Student: The target is the DUF1064 domain-containing protein from Dysgonomonas alginatilytica: MKPTNTKLIPLDNKGKYTNHFGNFKSKAEADRYEVLLNMEKEGQITQLQRRVSFTLLEAVTVIRYEKEVLKTKTKTIKKKVCVEYPVNFEANFTYRNIKGKLRVEVVKTDKEYKDPTYIIKRKLMRYLHNIVIIEN

The starting nanobody is: QVQLQESGGGLVQPGGSLRLSCAASGSTSSIYSMGWYRQAPGKQREQVATINRGGFANYADSVKGRFTISRDNAKNTVYLQMNSLKPEDTAVYYCNASWLIGPTEDEDSWGQGTQVTVSS

Computed backbone of the complex, before any changes:
Amino acid sequence: MKPTNTKLIPLDNKGKYTNHFGNFKSKAEADRYEVLLNMEKEGQITQLQRRVSFTLLEAVTVIRYEKEVLKTKTKTIKKKVCVEYPVNFEANFTYRNIKGKLRVEVVKTDKEYKDPTYIIKRKLMRYLHNIVIIEN
Amino acid sequence: QVQLQESGGGLVQPGGSLRLSCAASGSTSSIYSMGWYRQAPGKQREQVATINRGGFANYADSVKGRFTISRDNAKNTVYLQMNSLKPEDTAVYYCNASWLIGPTEDEDSWGQGTQVTVSS
């Protein structure tokens, strides 16, 4: 069962490290994936997924009324317009442990772990989603 | 350490209601989340609902609109109001508390479980 308000991020070919499992941002990410795959094969975890996005703040949409010219008349239509982008947290991996608890992992460099934006988002994951982020 | 005491399970007919309670005691100040999981026979334990100290709740899709989790911070107690119960809600329900050891490290406590059976 997936947590509410998550999306899979499409994989691309822009990873810096490639092995027989695919493209990764780093060797560290690829190595962690292999460990997690073995844990899933042995039944220690379930529902292993890569590149999962959690919403921290929803996009803001507004209703605008616009005239639309039709063949014989003009009518007013109701249109949803996005005026502010969402804020998301992107995890490298998610899975369920043997007790069914959702675990969320990131693989970052020491510099990236000190990035203020990441730190704020990590704290928001705990506050909004009740998830403590595992750092590798 | 955190200890959990659950109550409120039982047998109800489809469409009925139950209210589960779970009180936490011990070293409760670092608890960041309390909630409920359930496990039906032959199935993996699944998350039902969680709530933090600020009242932010998360629900499994299968229970949204039917179940409500709430929290009394003064008593370190959470409640799960279960309405419109269905036979597929039959399970052992486990209270969970998660607490911080560090900013990226936590631990869990689990209750012993309380049986909820929905059957005519």

Tutor: All structures and effects here come from computer prediction, with no binding measured.

Student: Numbering the nanobody sequentially, how is binding affected by I51L/F56P? Its Ile51 grazes the target's Asn130, and Phe56 rests against Tyr127 and Leu128.

Tutor: Very negatively, the prediction says. Pro56 keeps both contacts, but Leu51 finds no steady partner, and the binder's Tyr32 loses its hydrogen bond to the target's Lys101. Proline may distort CDR2, though either substitution could be responsible.

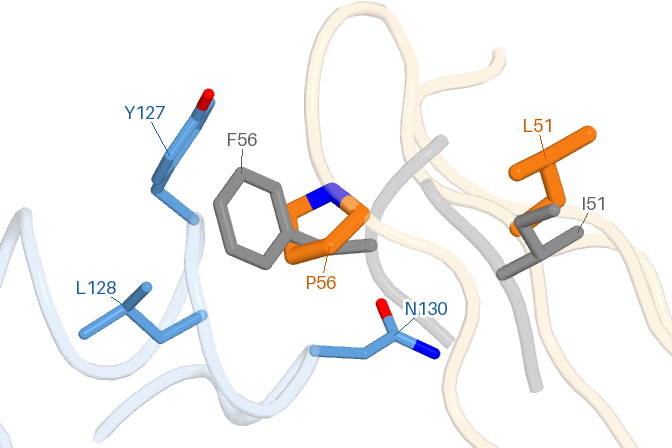
I51L/F56P near the target's Tyr127, Leu128 and Asn130, with old side chains gray, new ones orange and target residues blue. These views use one predicted model apiece and draw its polar contacts as dashes; the text goes by what most predictions agree on, which may be fewer bonds.

Student: Does F56Y/T104Y do anything to binding? Besides Phe56, it replaces Thr104 in CDR3, which lies against the target's Arg122 and Glu135.

Tutor: Yes, it greatly weakens predicted binding. The mutant has no reliable placement on the target. A ring may be too bulky at 104, but that is an inference.

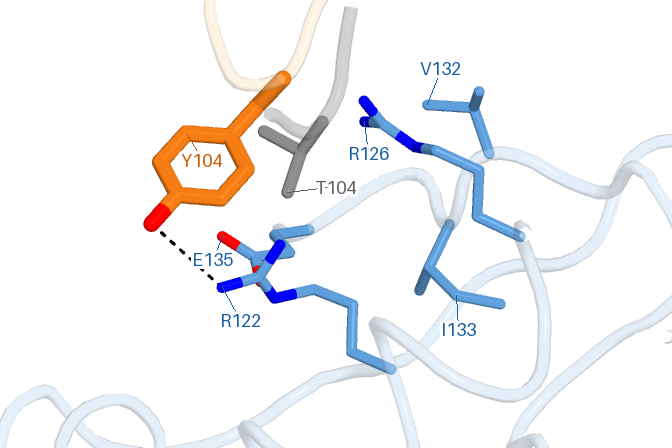
T104Y near the target's Arg122 and Glu135.

Student: True or false: T104L/D106R boosts affinity. Thr104 changes again, along with Asp106, which forms salt bridges with the target's Lys101 and Arg103 and touches Val132.

Tutor: False; predicted affinity falls sharply, and no convincing complex emerges. Arginine would put a positive charge beside two others, a plausible cause.

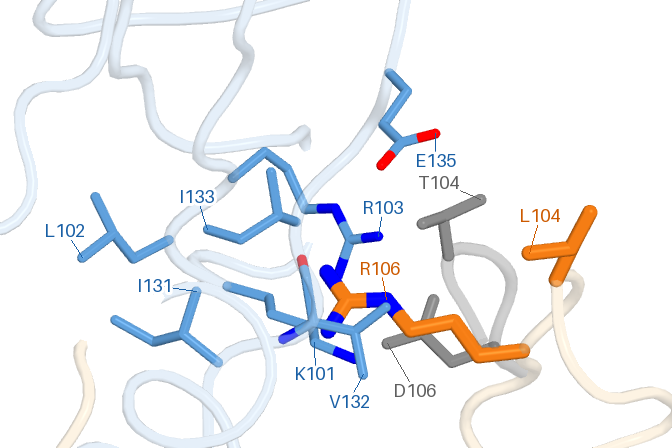
T104L/D106R overlaid on the parent's pose, near the target's Lys101, Arg103 and Glu135.

Student: What about T50S/G54D in CDR2? Thr50 hydrogen-bonds to the target's Asn130, while Gly54 only brushes Tyr127.

Tutor: Predicted binding improves, so this becomes the parent. Ser50 keeps the bond, and Asp54 both touches and hydrogen-bonds to Tyr127, although the binder's Phe56 loses Leu128. The added bond may explain the gain, but neither substitution appears alone.

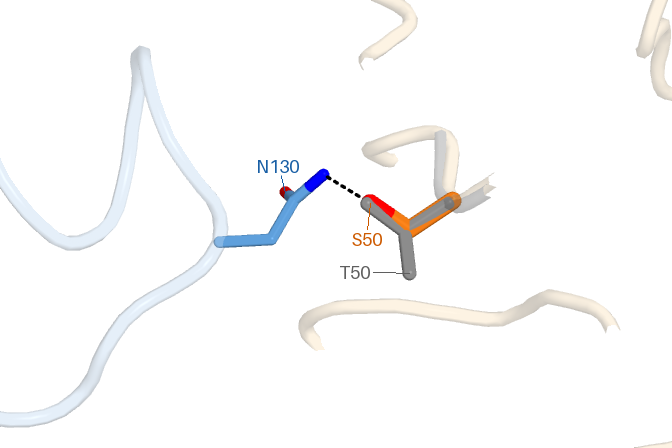
T50S beside the target's Asn130.

Student: Does L100H/D106Q do anything? Leu100 in CDR3 leans on the target's Arg126, and Asp106 pairs with Lys101 and Arg103.

Tutor: Yes, modelled binding is far weaker, with no dependable pose. Glutamine is polar but uncharged, so it cannot replace the salt bridges, which probably contributes.

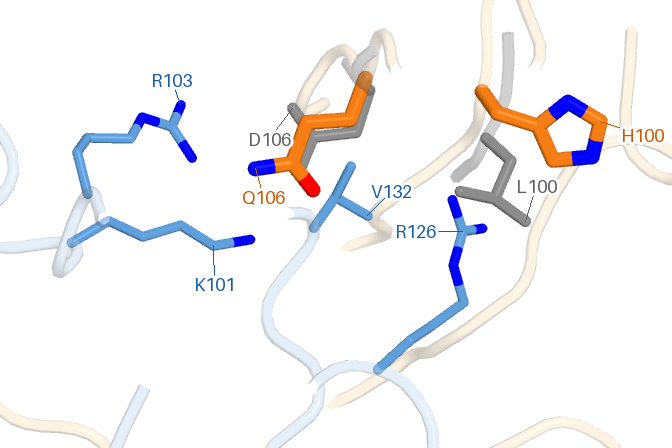
L100H/D106Q near the target's Lys101, Arg103 and Arg126.

Student: True or false: N52D/D108S raises affinity. Asn52 hydrogen-bonds to the backbone of the target's Tyr127, and Asp108 makes a salt bridge with Lys101.

Tutor: False; computed affinity drops steeply and the docking is uncertain. Aspartate lacks asparagine's hydrogen-bond donor and serine lacks a charge, so both interactions may suffer.

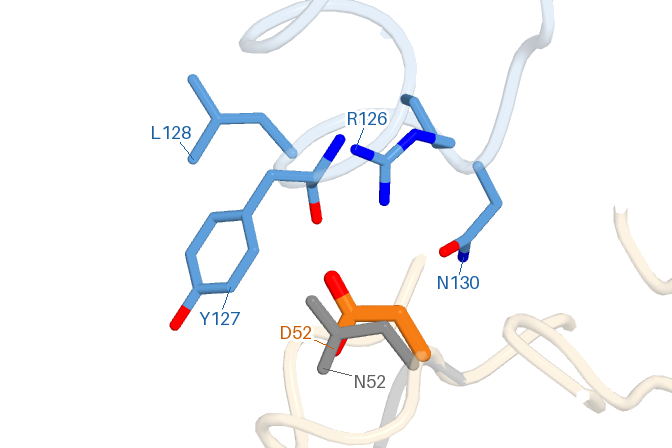
N52D overlaid on the parent's pose, near the target's Tyr127.

Student: How is binding affected by S50R/D106L? Ser50 bonds to the target's Asn130, and Asp106 to Lys101 and Arg103.

Tutor: Very negatively, with no trustworthy complex predicted. Leucine offers those positive charges no partner, and arginine may crowd Asn130.

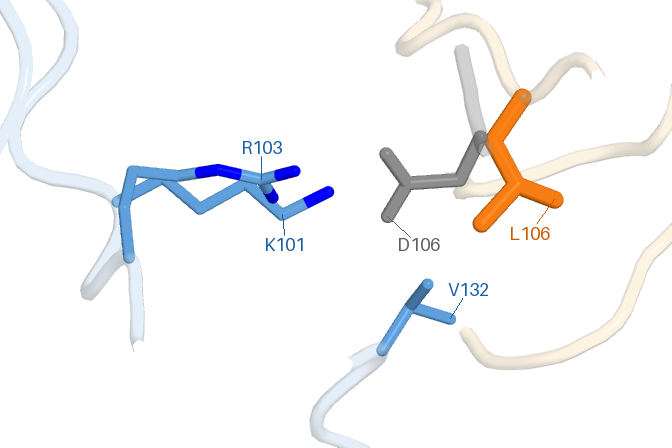
D106L overlaid on the parent's pose, near the target's Lys101, Arg103 and Val132.

Student: Does N58Q/T104K change anything? Asn58 in CDR2 hydrogen-bonds to the backbone of the target's Leu128 and touches His129; Thr104 meets Arg122 and Glu135.

Tutor: Yes, predicted binding is much weaker. Yet Gln58 keeps the backbone bond and adds one to His129, while Lys104 forms a salt bridge with Glu135. The lysine also approaches Arg122, and that repulsion might outweigh the gains.

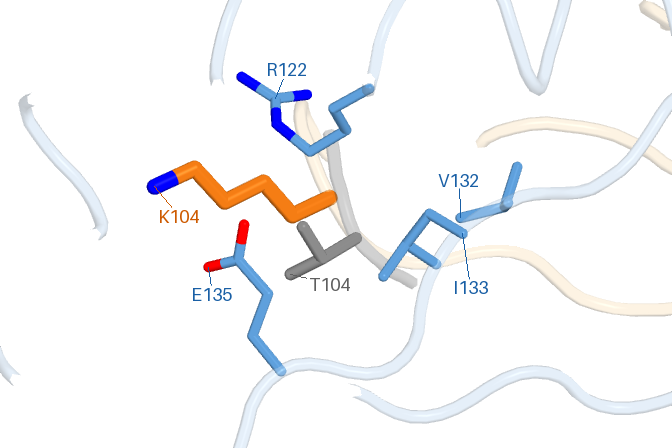
T104K near the target's Arg122 and Glu135.

Student: True or false: S50N/F56V boosts affinity. Ser50 bonds to the target's Asn130, and Phe56 now lies against just Tyr127.

Tutor: True; predicted affinity rises, making this the parent. Asn50 preserves the bond, and Val56 touches both Tyr127 and Leu128. Compact valine may fit better than a ring without constraining the backbone as proline does, though Asn50 could share the credit.

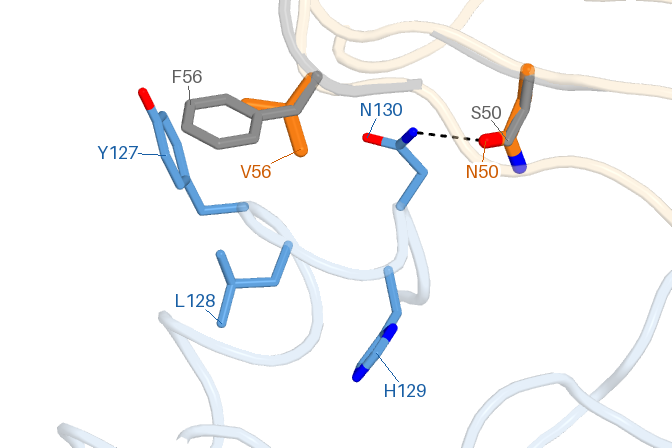
S50N/F56V near the target's Tyr127, Leu128 and Asn130.

Student: How does D54T/L100D affect binding? Asp54 hydrogen-bonds to the target's Tyr127, and Leu100 rests on Arg126.

Tutor: Negatively, in the prediction. Asp100 gains a salt bridge with Arg126, but Thr54 touches Tyr127 without bonding, and the binder's Pro103 loses its backbone hydrogen bond to Arg122. An exposed salt bridge may not repay those losses.

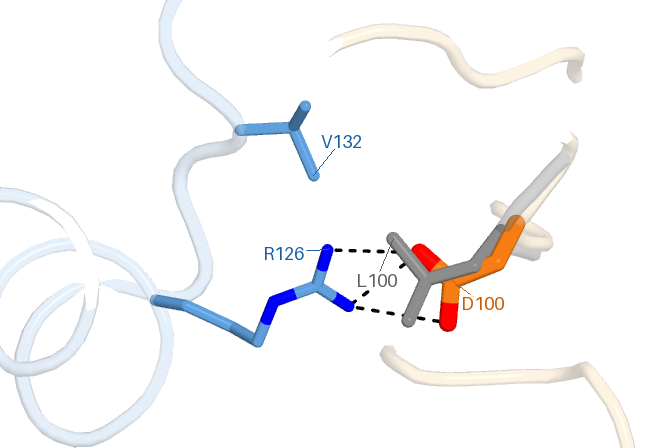
L100D near the target's Arg126 and Val132.

Student: Does I51F/N52L do anything? Ile51 hardly reaches the target's Asn130, while Asn52 bonds to Tyr127's backbone.

Tutor: Yes, expected binding weakens greatly, and the mutant finds no convincing position. Leucine's side chain cannot hydrogen-bond, and phenylalanine might disturb the binder's own packing.

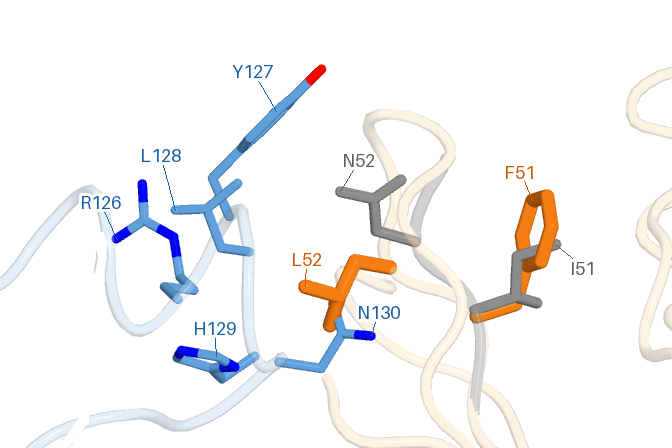
I51F/N52L overlaid on the parent's pose, near the target's Tyr127 and Asn130.

Student: True or false: P103M/D108G raises affinity. Pro103's backbone bonds to the target's Arg122, and Asp108 pairs with Lys101.

Tutor: False; modelled affinity falls heavily, without a reliable complex. Both substitutions could loosen CDR3, and glycine also gives up the salt bridge.

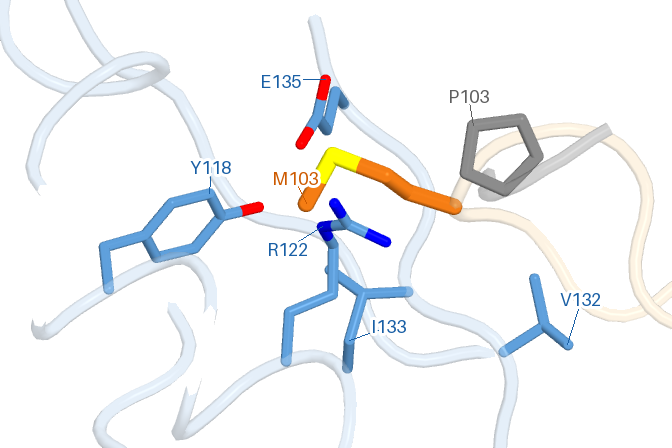
P103M overlaid on the parent's pose, near the target's Arg122.

Student: How is binding affected by N52D/E105D? Asn52 bonds to the backbone of the target's Tyr127, and Glu105 in CDR3 skims Val132.

Tutor: Very negatively, by prediction, with the placement uncertain. Since Glu105 makes so little contact and N52D has already featured in a large loss, I suspect the missing amide.

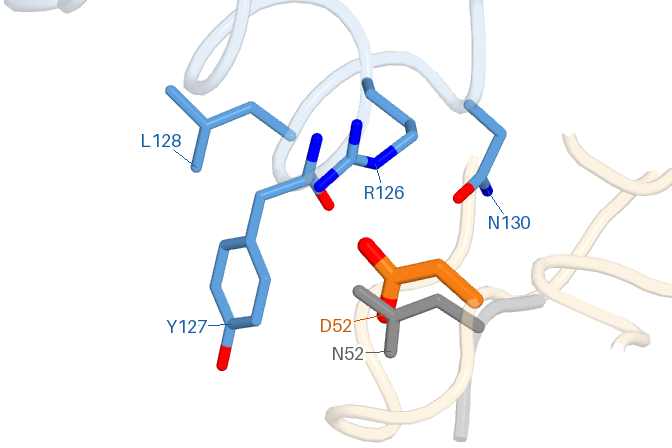
N52D overlaid on the parent's pose, near the target's Tyr127 and Asn130.

Student: Does N52W/D106E do anything? These again replace the partners of the target's Tyr127 backbone and its Lys101 and Arg103.

Tutor: Yes, computed binding is far weaker, with no credible pose. Glutamate keeps the charge, so either its extra length matters or tryptophan is too large at 52, or both.

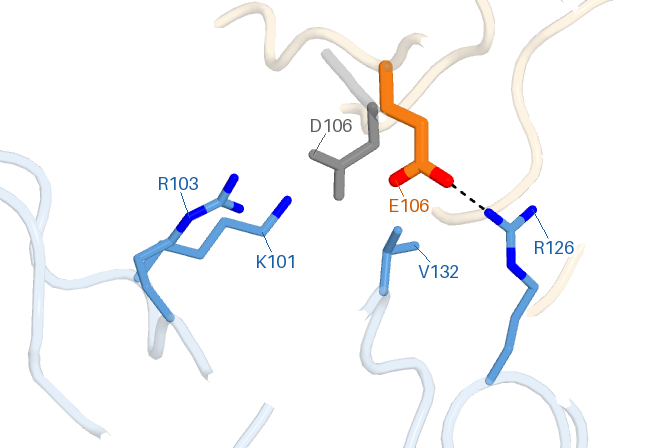
D106E near the target's Lys101 and Arg103.

Student: True or false: P103T/E105R boosts affinity. Pro103 bonds through its backbone to the target's Arg122, and Glu105 just reaches Val132.

Tutor: False; predicted affinity drops sharply. Neither new residue holds steady contact, and the binder's Tyr32 and Leu100 both leave the target's Arg126. CDR3 may shift once it loses proline's rigidity and brings a positive charge toward a positive surface.

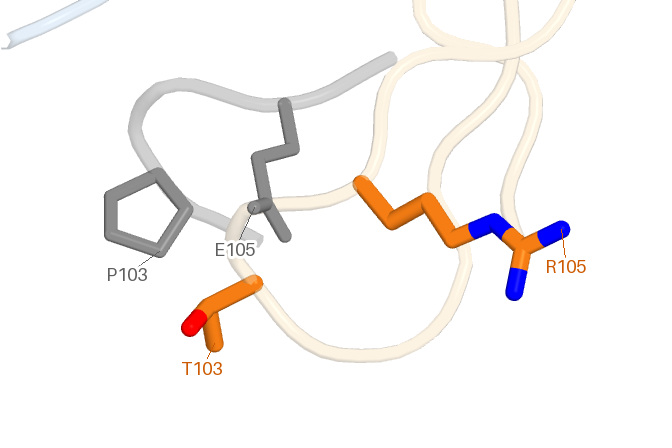
P103T/E105R, with the parent overlaid on the mutant's pose.

Student: How does Y32N/N50S affect binding? Tyr32 in CDR1 hydrogen-bonds to the target's Lys101 and touches Arg126, Asn130 and Val132; Asn50 bonds to Asn130.

Tutor: Negatively, the model suggests. Ser50 retains its bond, but Asn32 makes only a hydrogen bond to Arg126, and the binder's Ser98 loses its bond to Lys101. Asparagine seems unable to span the patch tyrosine covers.

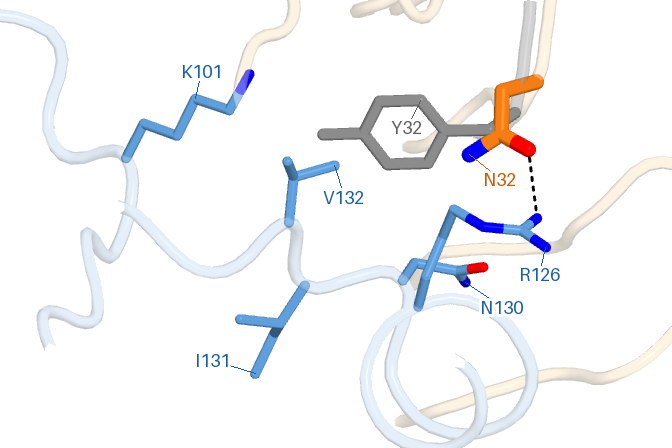
Y32N near the target's Lys101, Arg126, Asn130 and Val132.

Student: Does Y32W/N58L do anything? It changes Tyr32 again, plus Asn58, which bonds to the backbone of the target's Leu128.

Tutor: Yes, it weakens predicted binding. Trp32 lies against Arg126 and Tyr127 with no bond to Lys101, and Leu58 merely touches His129. Tyrosine's hydroxyl and asparagine's amide may both matter.

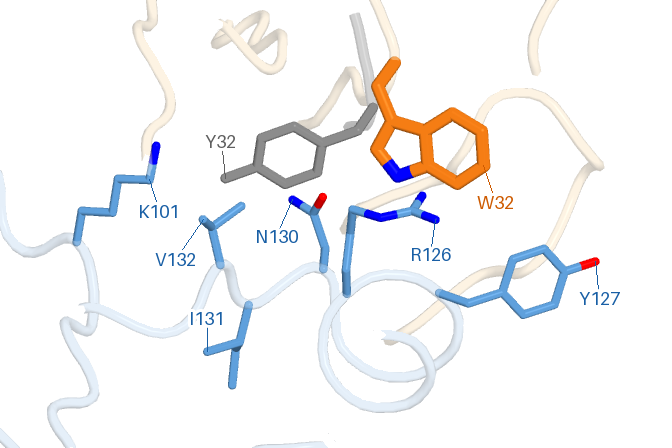
Y32W near the target's Lys101, Arg126 and Tyr127.

Student: Which design comes out best?

Tutor: The one carrying T50N/G54D/F56V, which has a confidently modelled interface and better predicted binding than the start: QVQLQESGGGLVQPGGSLRLSCAASGSTSSIYSMGWYRQAPGKQREQVANINRDGVANYADSVKGRFTISRDNAKNTVYLQMNSLKPEDTAVYYCNASWLIGPTEDEDSWGQGTQVTVSS

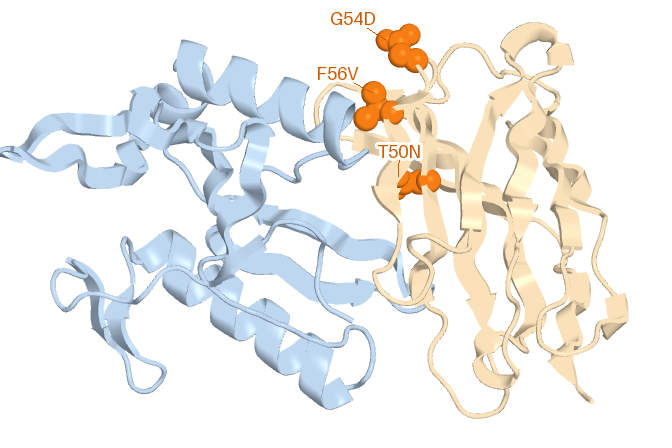
The final complex, with the target pale blue, the binder pale orange and the changed side chains as orange spheres.

Student: So what does this target want from a binder?

Tutor: The predictions favor aspartates at binder positions 106 and 108, facing the target's Lys101 and Arg103 patch, with Tyr32 reaching from Lys101 to Asn130. Along the target's Tyr127 to Asn130, they favor modest polar side chains, namely Asn50, Asn52, Asp54 and Asn58, beside a compact hydrophobic Val56. Near the target's Arg122 and Arg126, they favor keeping Leu100, Pro103 and Thr104.

Every mutant pairs two substitutions, so these preferences are inferences. They argue against positive charges in CDR3, bulky replacements at 52 or 104, and trading established hydrogen bonds for a new salt bridge.